Researcher: The target is the bacterial S4 domain-containing protein YaaA, with this sequence: MKIETEYIKLDSFLKAENIVASGGEAKIIIAEGGVRVNGEVETRRGRKLRPGDRVEAGGETLVVE

The starting binder is an antibody Fv: VH: QVQLVQSGAEVKKPGASVKVSCKASGYTFTVYTMNWMRQAPGQGLEWMGWILGLRGKIKYADKFQGRVTFTLDTSISTAYMELSRLRSDDTAVYYCARSNPANKGEGDYWGQGTLVTVSS VL: DVVMTQSPLSLPVTLGQPASISCRSSQSILPSNGYNELHWYLQKPGQSPQLLIYKVSNRASGVPDRFSGSGSGTDFTLKISRVEAEDVGVYYCMQSLNLPYTFGQGTKLEIK

Structure prediction before any mutation:
Amino acid sequence: MKIETEYIKLDSFLKAENIVASGGEAKIIIAEGGVRVNGEVETRRGRKLRPGDRVEAGGETLVVE
Amino acid sequence: QVQLVQSGAEVKKPGASVKVSCKASGYTFTVYTMNWMRQAPGQGLEWMGWILGLRGKIKYADKFQGRVTFTLDTSISTAYMELSRLRSDDTAVYYCARSNPANKGEGDYWGQGTLVTVSS
Amino acid sequence: DVVMTQSPLSLPVTLGQPASISCRSSQSILPSNGYNELHWYLQKPGQSPQLLIYKVSNRASGVPDRFSGSGSGTDFTLKISRVEAEDVGVYYCMQSLNLPYTFGQGTKLEIK
């Protein structure tokens, strides 16, 4: 997805990309190691994502634009 | 402890359908993908597709599109694979396997397999 | 479909000796800014497949360090530094970058 701000938080990104339906679901999948950012498992739901960052979650590979 | 327990062996006639169950335990069922594979006697492994409870995502291998249906019953942590219009070359052991959604299809835990025999 | 080709298809090995299995994909499975989605499984006689190595070189939980994986792009290798009797079975590589996910045809490892 394209963002108009400097960054988007990981949990917000997952919700905006319809990987999860809620922040609660985002919290669970992140805590269980179900999300990679730039190839590394990310466990912080507040991880700041900037244009060029790559997210692997929900069977998808997504790029912040 | 992650466990996947599949339903028992089935014998079917050509043209029938079969529904294999895979009961999961020891993890959050809806946040992992469930893959389905099969292995014909004496042959290699074939991926059939996966289902994910999050957002209701499903992928079917093109070869099975139109004949296979994956479903979940999240209340009992059970995945189902139904294959219709069975042919003799559908005789195989069918496996479910869990994957982390951050990893694509690596299959970290497998069920014990379900033999489906299709014979006239 | 991405074709995964293993060699050898039959691998007789003396106990305690090393073994090496090759897996080649018909096209690169290295995505931009990512990892090769190449995995290795062992199916012991009468058992379900079990994951050995994921994403080329990461050992699955409980897998002994005598198993290692390497490679990139189209060419991948599974190595066993010292073969033990419990290593007998059929080894499969699998790619999961492109749909449909596809397996190699298998390499049967036997003790000679």
């Amino acid at each position: 997805m394209k963002i108009e701000t400097e960054y988007i938080k990981l949990d917000s990104f997952l919700k905006a990309e319809n990987i999860v339906a809620s922040g609660g679901e985002a919290k669970i999948i992140i805590a269980e190691g179900g999300v990679r950012v730039n190839g590394e498992v990310e466990t912080r739901r507040g991880r700041k994502l900037r244009p060029g960052d790559r997210v692997e979650a929900g069977g998808e590979t997504l790029v912040v634009e | 402890q992650v466990q996947l327990v599949q339903s028992g062996a089935e014998v079917k006639k050509p043209g029938a359908s079969v529904k294999v169950s895979c009961k999961a335990s020891g993890y959050t069922f809806t946040v992992y993908t469930m893959n389905w594979m099969r292995q014909a006697p004496g042959q290699g492994l074939e991926w059939m597709g996966w289902i994910l409870g999050l957002r209701g995502k499903i992928k079917y291998a093109d070869k099975f599109q139109g004949r296979v249906t994956f479903t979940l019953d999240t209340s009992i942590s059970t995945a189902y694979m139904e294959l219709s219009r069975l042919r003799s070359d559908d005789t195989a052991v069918y496996y479910c396997a869990r994957s982390n959604p951050a990893n694509k299809g690596e299959g970290d835990y497998w069920g014990q397999g379900t033999l489906v025999t299709v014979s006239s | 479909d991405v074709v995964m080709t293993q060699s050898p298809l039959s691998l007789p090995v003396t106990l305690g000796q090393p073994a090496s299995i090759s897996c080649r994909s018909s096209q690169s499975i290295l995505p931009s800014n990512g990892y090769n989605e190449l995995h290795w499984y062992l199916q012991k006689p009468g058992q379900s497949p079990q994951l050995l190595i994921y994403k080329v070189s990461n050992r699955a939980s409980g897998v002994p360090d005598r198993f290692s994986g390497s490679g990139s792009g189209t060419d991948f290798t599974l190595k066993i530094s010292r073969v033990e009797a419990e290593d007998v079975g059929v080894y499969y590589c699998m790619q999961s970058l492109n749909l449909p996910y596809t397996f190699g045809q298998g390499t049967k490892l036997e003790i000679k």

Where do they meet?

Modeller: The site spans the target's N18 to A21 loop, a helix bearing I29 and E32, strands bearing R36, R54 and E56, and the G58 and G59 turn beside E60. Binder residues are marked heavy or light, numbered sequentially along each chain. Every structure and outcome here is predicted, and none is measured.

Researcher: The first trial is heavy R55Q/K57R with light P31K. Heavy R55 lies along target N18 to A21, heavy K57 bonds to target E60 and the G58 backbone, and light P31 has no lasting contact. Can this be regarded as beneficial?

Modeller: No, it is predicted to be inconsequential, so the start remains the running best. Heavy Q55 keeps most of the loop packing, and heavy R57 keeps the salt bridge. Light K31 reaches target E56 and T61, but light N33 loses target R54. Gains and losses may cancel.

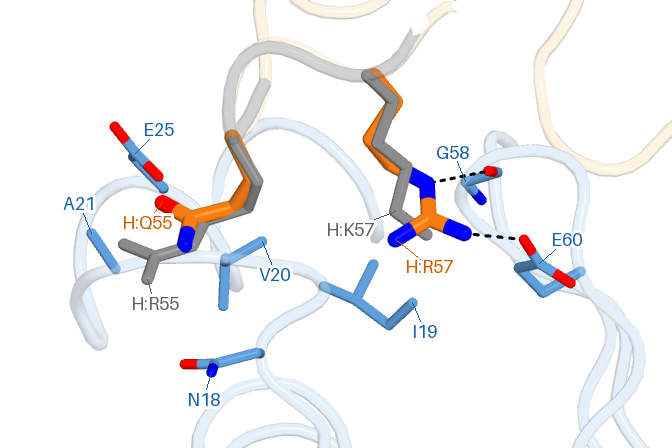
Heavy R55Q/K57R near target N18 to A21, G58 and E60, with old side chains gray, new ones orange and target residues blue. Each close-up shows one of several predicted models, with close polar atoms joined by dashes; the description keeps to bonds found in a majority of the models.

Researcher: In heavy R55Q/K104G/G107L, heavy R55 covers that loop, heavy K104 grazes target G59 and T61, and heavy G107 has no regular partner. Does the variant outperform the running best?

Modeller: No, it is predicted to underperform badly. No reliable binding arrangement emerges, so contacts cannot explain why. Removing one glycine and adding another may disturb the shape of CDR-H3.

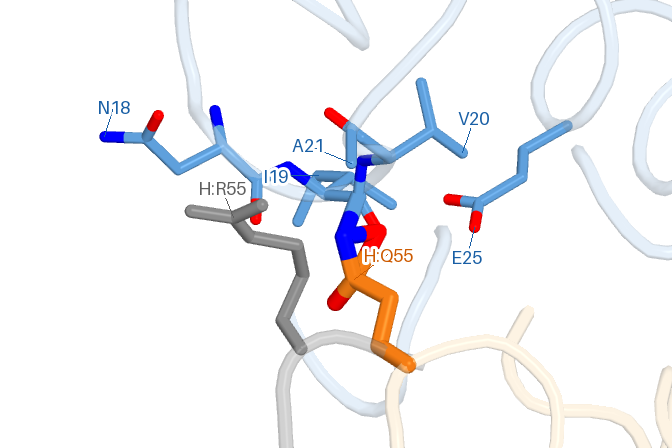
Heavy R55Q beside target N18 to A21 and E25.

Researcher: Take heavy K57R/N103G with light I29V. Heavy K57 holds target G58 and E60, heavy N103 hydrogen-bonds to target R36, and light I29 makes no consistent contact. Does this damage the interface?

Modeller: Yes, predicted binding suffers, and the binder's placement becomes uncertain. Glycine removes the side chain facing target R36 and may loosen the loop, though its effect is not isolated.

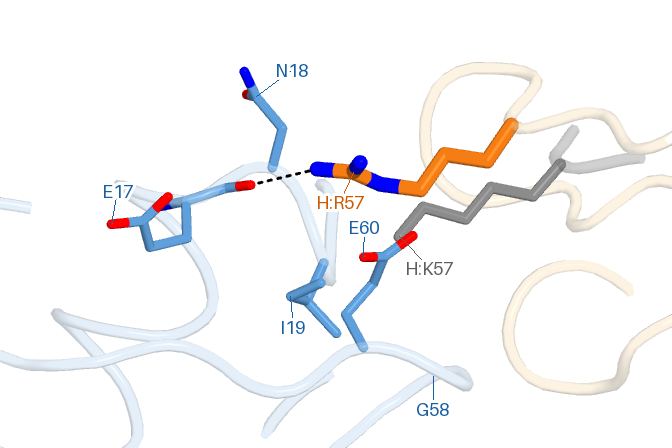
Heavy K57R with target E17 to I19, G58 and E60.

Researcher: How would binding shift with heavy L52S/R55T and light Y54R? Heavy L52 rests on target G58, heavy R55 covers target N18 to A21, and light Y54, in the framework, brushes target R36.

Modeller: It is expected to weaken. Heavy S52 and T55 both meet target G58, but the binder moves, breaking the bonds from heavy T28, K57 and N100 to target E32, E60 and G33, respectively. The shorter side chains may let CDR-H2 settle against the turn at the expense of those bonds.

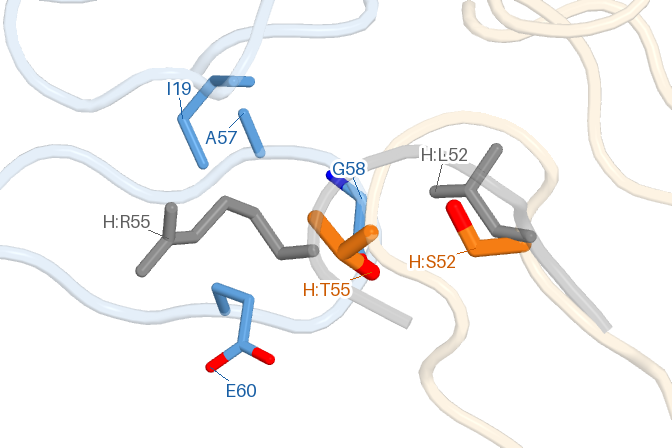
Heavy L52S/R55T near target I19, A57, G58 and E60, with the old binder laid onto the new pose.

Researcher: Next is heavy A102P/N103D with light G34P. Heavy A102 sits against target G34 to R36, heavy N103 bonds to target R36, and light G34 skims target R54. Is binding up, down or flat?

Modeller: Far down in the prediction, with no dependable complex to inspect. Proline restricts the backbone, so either new proline could distort its loop, but the three replacements cannot be judged separately.

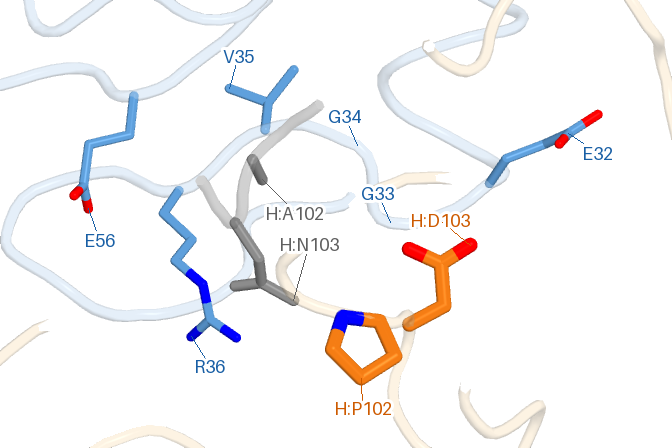
Heavy A102P/N103D near target E32 to R36 and E56, with the variant laid onto the earlier design's pose.

Researcher: Suppose heavy T33I comes in, at a CDR-H1 position with no stable target contact. What happens to binding?

Modeller: Predicted binding increases, and this becomes the running best. Heavy I33 only grazes target G59, while heavy K57 gains packing against target E60. The larger, nonpolar side chain may fill space beside the turn and steady its neighbours.

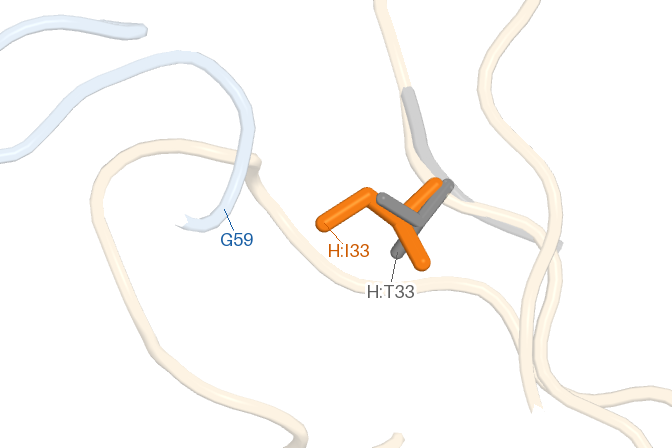
Heavy T33I beside target G59.

Researcher: Can light P31K alone be regarded as beneficial? That CDR-L1 proline still has no lasting contact.

Modeller: No, it is predicted to be detrimental. Light K31 hardly reaches target E56, and heavy K104 loses a hydrogen bond to target T61. The proline may support a loop shape worth more than the added charge.

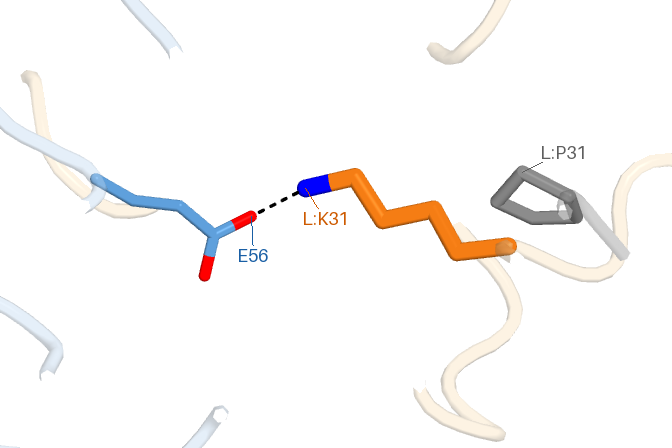
Light P31K near target E56, with the old binder laid onto the new pose.

Researcher: Consider heavy R55Q/K57R/N103D. The old residues meet the target's N18 to A21 loop, its G58 and E60, and its R36, respectively. Does this outperform the running best?

Modeller: Yes, it is predicted to outperform, and it is carried forward with heavy T33I. Heavy Q55 hydrogen-bonds to target N18 and the A21 backbone, heavy R57 preserves the lysine's contacts, and heavy D103 forms a salt bridge with target R36. That charge pairing is a plausible contributor, but the gain belongs to the three together.

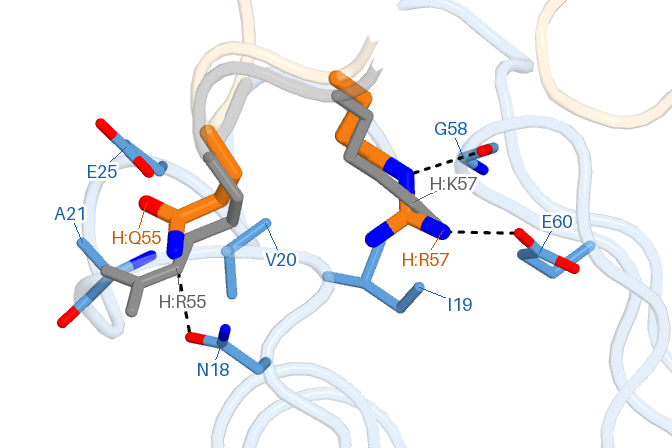
Heavy R55Q/K57R with target N18 to A21, G58 and E60.

Researcher: Does heavy T28D/Q55R/N100L damage the interface? Heavy T28 hydrogen-bonds to target E32, heavy Q55 to target N18 and A21, and heavy N100 to the target's G33 backbone.

Modeller: Yes, binding is expected to suffer greatly, and no convincing pose remains. Aspartate could repel target E32, and leucine's side chain cannot hydrogen-bond, though neither cause is established.

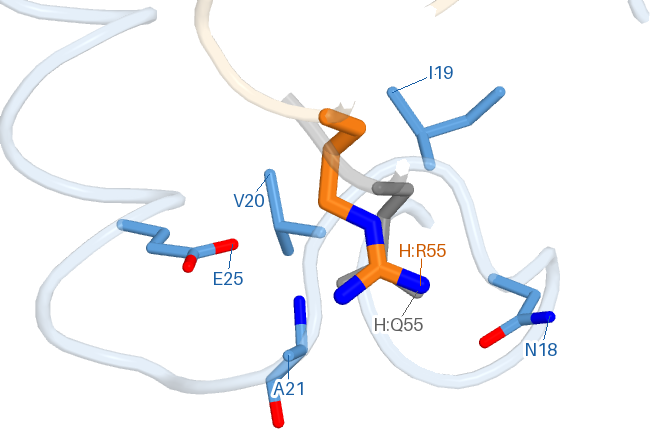
Heavy Q55R beside target N18 to A21 and E25.

Researcher: How would binding shift if the present running best took on light P31K? The proline again has no settled partner.

Modeller: It would weaken, according to the prediction. Light K31 now makes a salt bridge with target E56, but heavy R57 and P101 lose hydrogen bonds to the target's G58 backbone. The new charge pair apparently fails to repay disturbance elsewhere, which fits the earlier trials of this lysine.

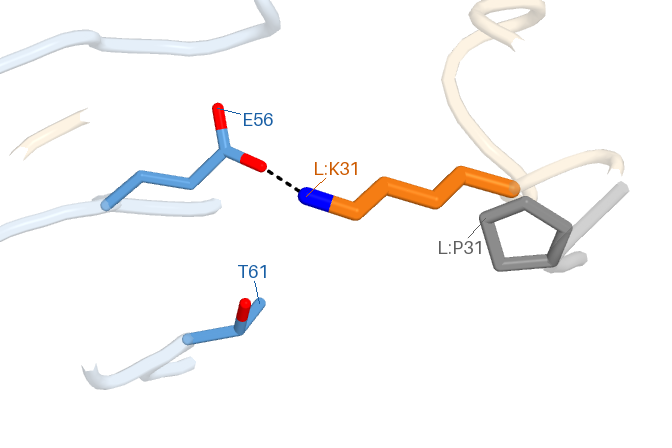
Light P31K near target E56 and T61, with the old binder laid onto the new pose.

Researcher: Heavy R57T replaces the CDR-H2 arginine that bonds to the target's G58 backbone and pairs with its E60. Up, down or flat?

Modeller: Down, as modelled. Heavy T57 holds no target residue steadily, and heavy Q55 loses its bond to target A21. Threonine probably lacks both the reach and the charge to grip this turn.

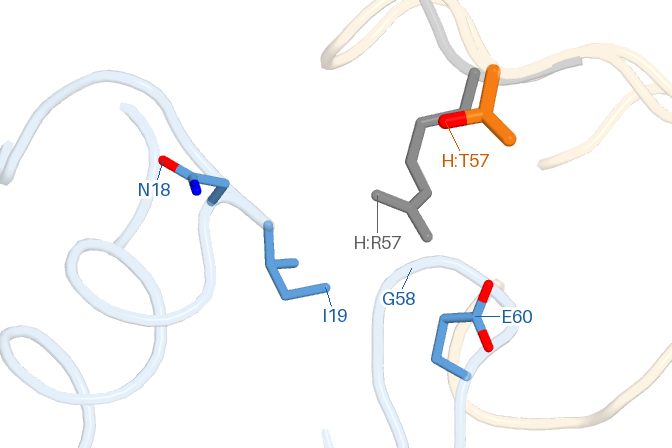
Heavy R57T with target N18, I19, G58 and E60.

Researcher: Heavy Q55G removes the side chain that packs along target N18 to A21 and hydrogen-bonds there. What happens to binding?

Modeller: Predicted binding stays put, and the glutamine is retained. Heavy G55 only brushes target I19, V20 and E25, while heavy L54 gains packing on target E25. Either that compensates, or the glutamine's bonds add little over bonds to water.

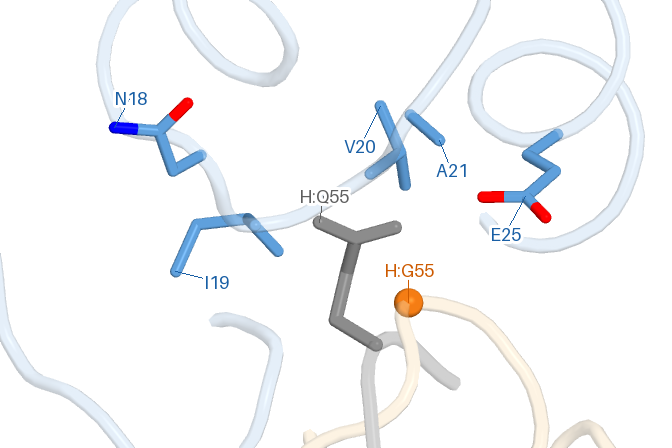
Heavy Q55G beside target N18 to A21 and E25.

Researcher: Can light Y54L be regarded as beneficial? In the running best, this framework tyrosine has no persistent target contact.

Modeller: No, it is computed to be inconsequential and is not kept. The leucine finds no partner either, although heavy K104 gains packing on target G59. The position seems peripheral.

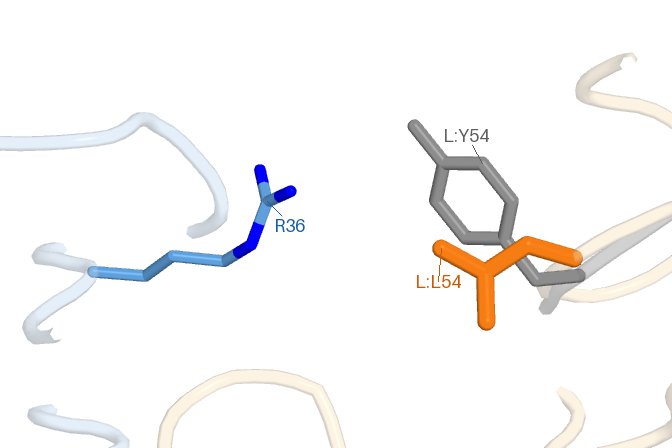
Light Y54L near target R36.

Researcher: Now take heavy Y32I/R57G with light K55D. Heavy Y32 grazes target E32, heavy R57 grips target G58 and E60, and light K55 pairs with target E56 while lying near the like-charged target R36. Does this outperform the running best?

Modeller: No, its predicted binding is far poorer, without a trustworthy pose. Losing heavy R57 is a likely contributor, given the threonine result. Light D55 might also trade repulsion from target R36 for repulsion from target E56.

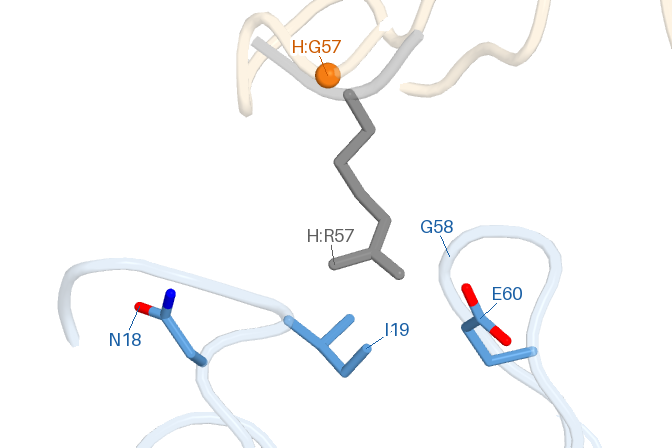
Heavy R57G near target N18, I19, G58 and E60, with the variant laid onto the earlier design's pose.

Researcher: Heavy R57Y puts an aromatic ring in place of the arginine holding target G58 and E60. Does it damage the interface?

Modeller: Yes, modelled binding suffers severely, and the binder cannot be placed with confidence. Like threonine, tyrosine has no positive charge, and its rigid ring may also fit poorly beside the turn.

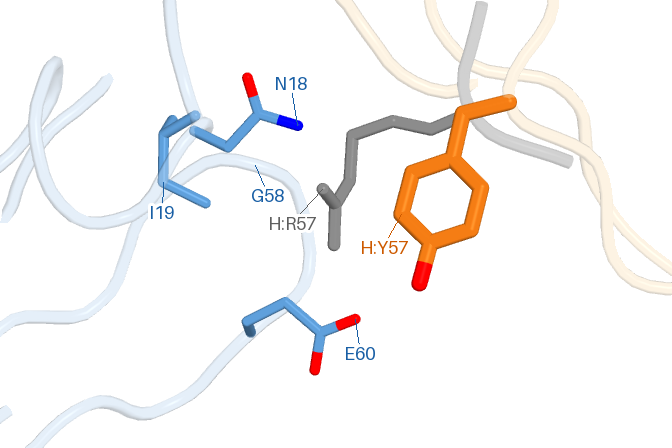
Heavy R57Y near target N18, I19, G58 and E60, with the variant laid onto the earlier design's pose.

Researcher: How would binding shift with light Y35N? This CDR-L1 tyrosine leans on target G39 and hydrogen-bonds to its backbone.

Modeller: It is not expected to shift, so the running best stands. Light N35 gives up both contacts, suggesting that they contribute little.

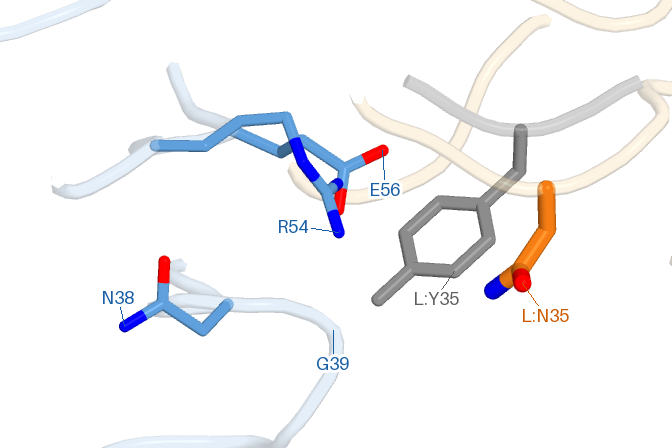
Light Y35N with target N38, G39, R54 and E56.

Researcher: Heavy K104P replaces a CDR-H3 lysine that now lies against target E60 and hydrogen-bonds to target T61. Up, down or flat?

Modeller: Up in the prediction, making this the running best. Heavy P104 merely skims target G59, but heavy A102 gains packing on target E56, and heavy D103 on target R36. Heavy P101 loses a backbone bond to target G58, and heavy A102 leaves target G34. Proline may hold the loop in a shape that seats its neighbours better overall.

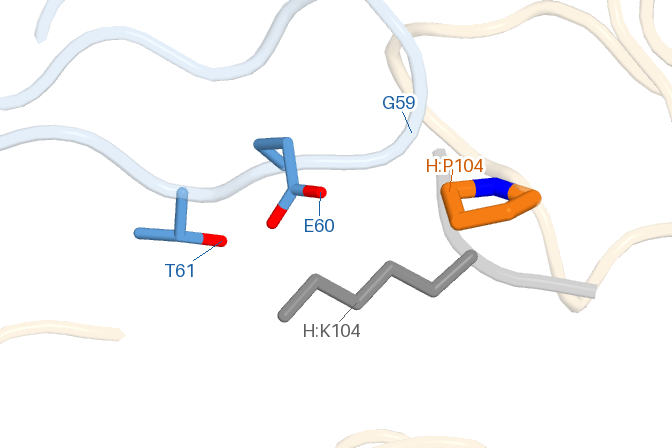
Heavy K104P beside target G59, E60 and T61.

Researcher: Suppose heavy V31K is introduced, where the CDR-H1 valine nestles against target I29 and E32. What happens to binding?

Modeller: Predicted binding decreases sharply. Heavy K31 forms a salt bridge with target E32, but the valine's packing disappears, as does the bond from heavy T28 to that glutamate. Other contacts rearrange too. This helix face probably suits a compact, nonpolar side chain better than a long, charged one.

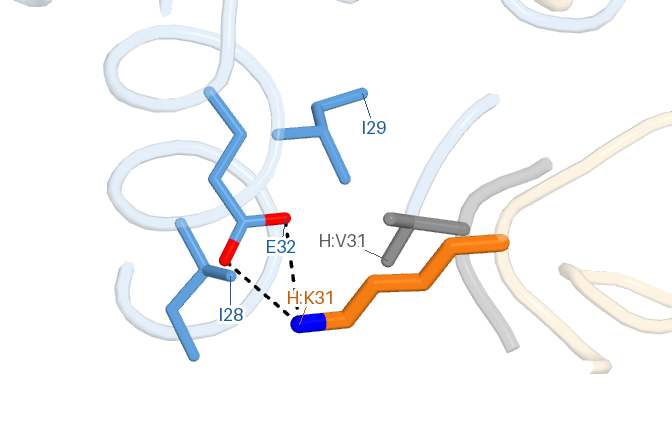
Heavy V31K with target I28, I29 and E32.

Researcher: Which design is best overall?

Modeller: The one carrying heavy T33I/R55Q/K57R/N103D/K104P, with the light chain unchanged. It is predicted to bind far better than the start, and its interface is modelled with confidence.

Its sequence is: VH: QVQLVQSGAEVKKPGASVKVSCKASGYTFTVYIMNWMRQAPGQGLEWMGWILGLQGRIKYADKFQGRVTFTLDTSISTAYMELSRLRSDDTAVYYCARSNPADPGEGDYWGQGTLVTVSS VL: DVVMTQSPLSLPVTLGQPASISCRSSQSILPSNGYNELHWYLQKPGQSPQLLIYKVSNRASGVPDRFSGSGSGTDFTLKISRVEAEDVGVYYCMQSLNLPYTFGQGTKLEIK

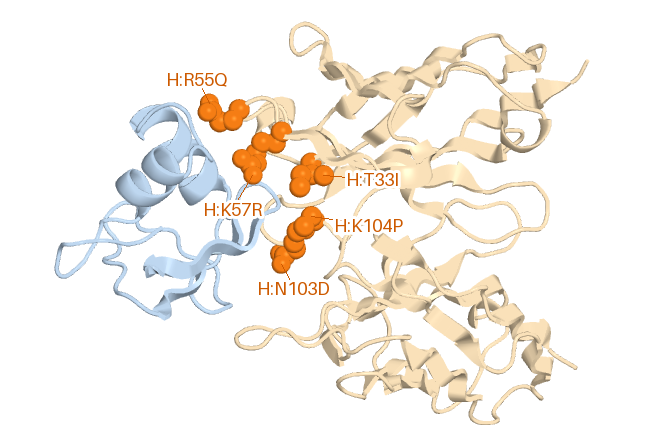
The whole final complex, with the target pale blue, the binder pale orange and side chains that differ from the start as orange spheres.

Researcher: What does this target want from a binder?

Modeller: The predictions favor a heavy-chain grip on the target's G58 to E60 turn. The clearest need is a long, positive side chain at heavy 57, reaching both target E60 and the G58 backbone. Heavy W50, L52 and P101 pack around the turn, and heavy K59 adds a salt bridge to target E60. Heavy I33 and P104 each help despite scant direct contact, probably by supporting the loops.

On the target's helix, the favored design has compact heavy V31 against target I29 and E32, with heavy T28 bonding to that glutamate. Heavy N100 bonds to the target's G33 backbone, while small heavy A102 and acidic heavy D103 meet target R36, though these are only varied alongside other replacements. Heavy 55, light 35 and light 54 each tolerate a smaller side chain.

The predictions disfavor threonine or tyrosine at heavy 57, and lysine at heavy 31 or light 31, even when it makes a salt bridge. Combinations that add glycine to CDR-H3 also fare poorly. A new charge pair looks useful only where the surrounding packing and backbone bonds survive.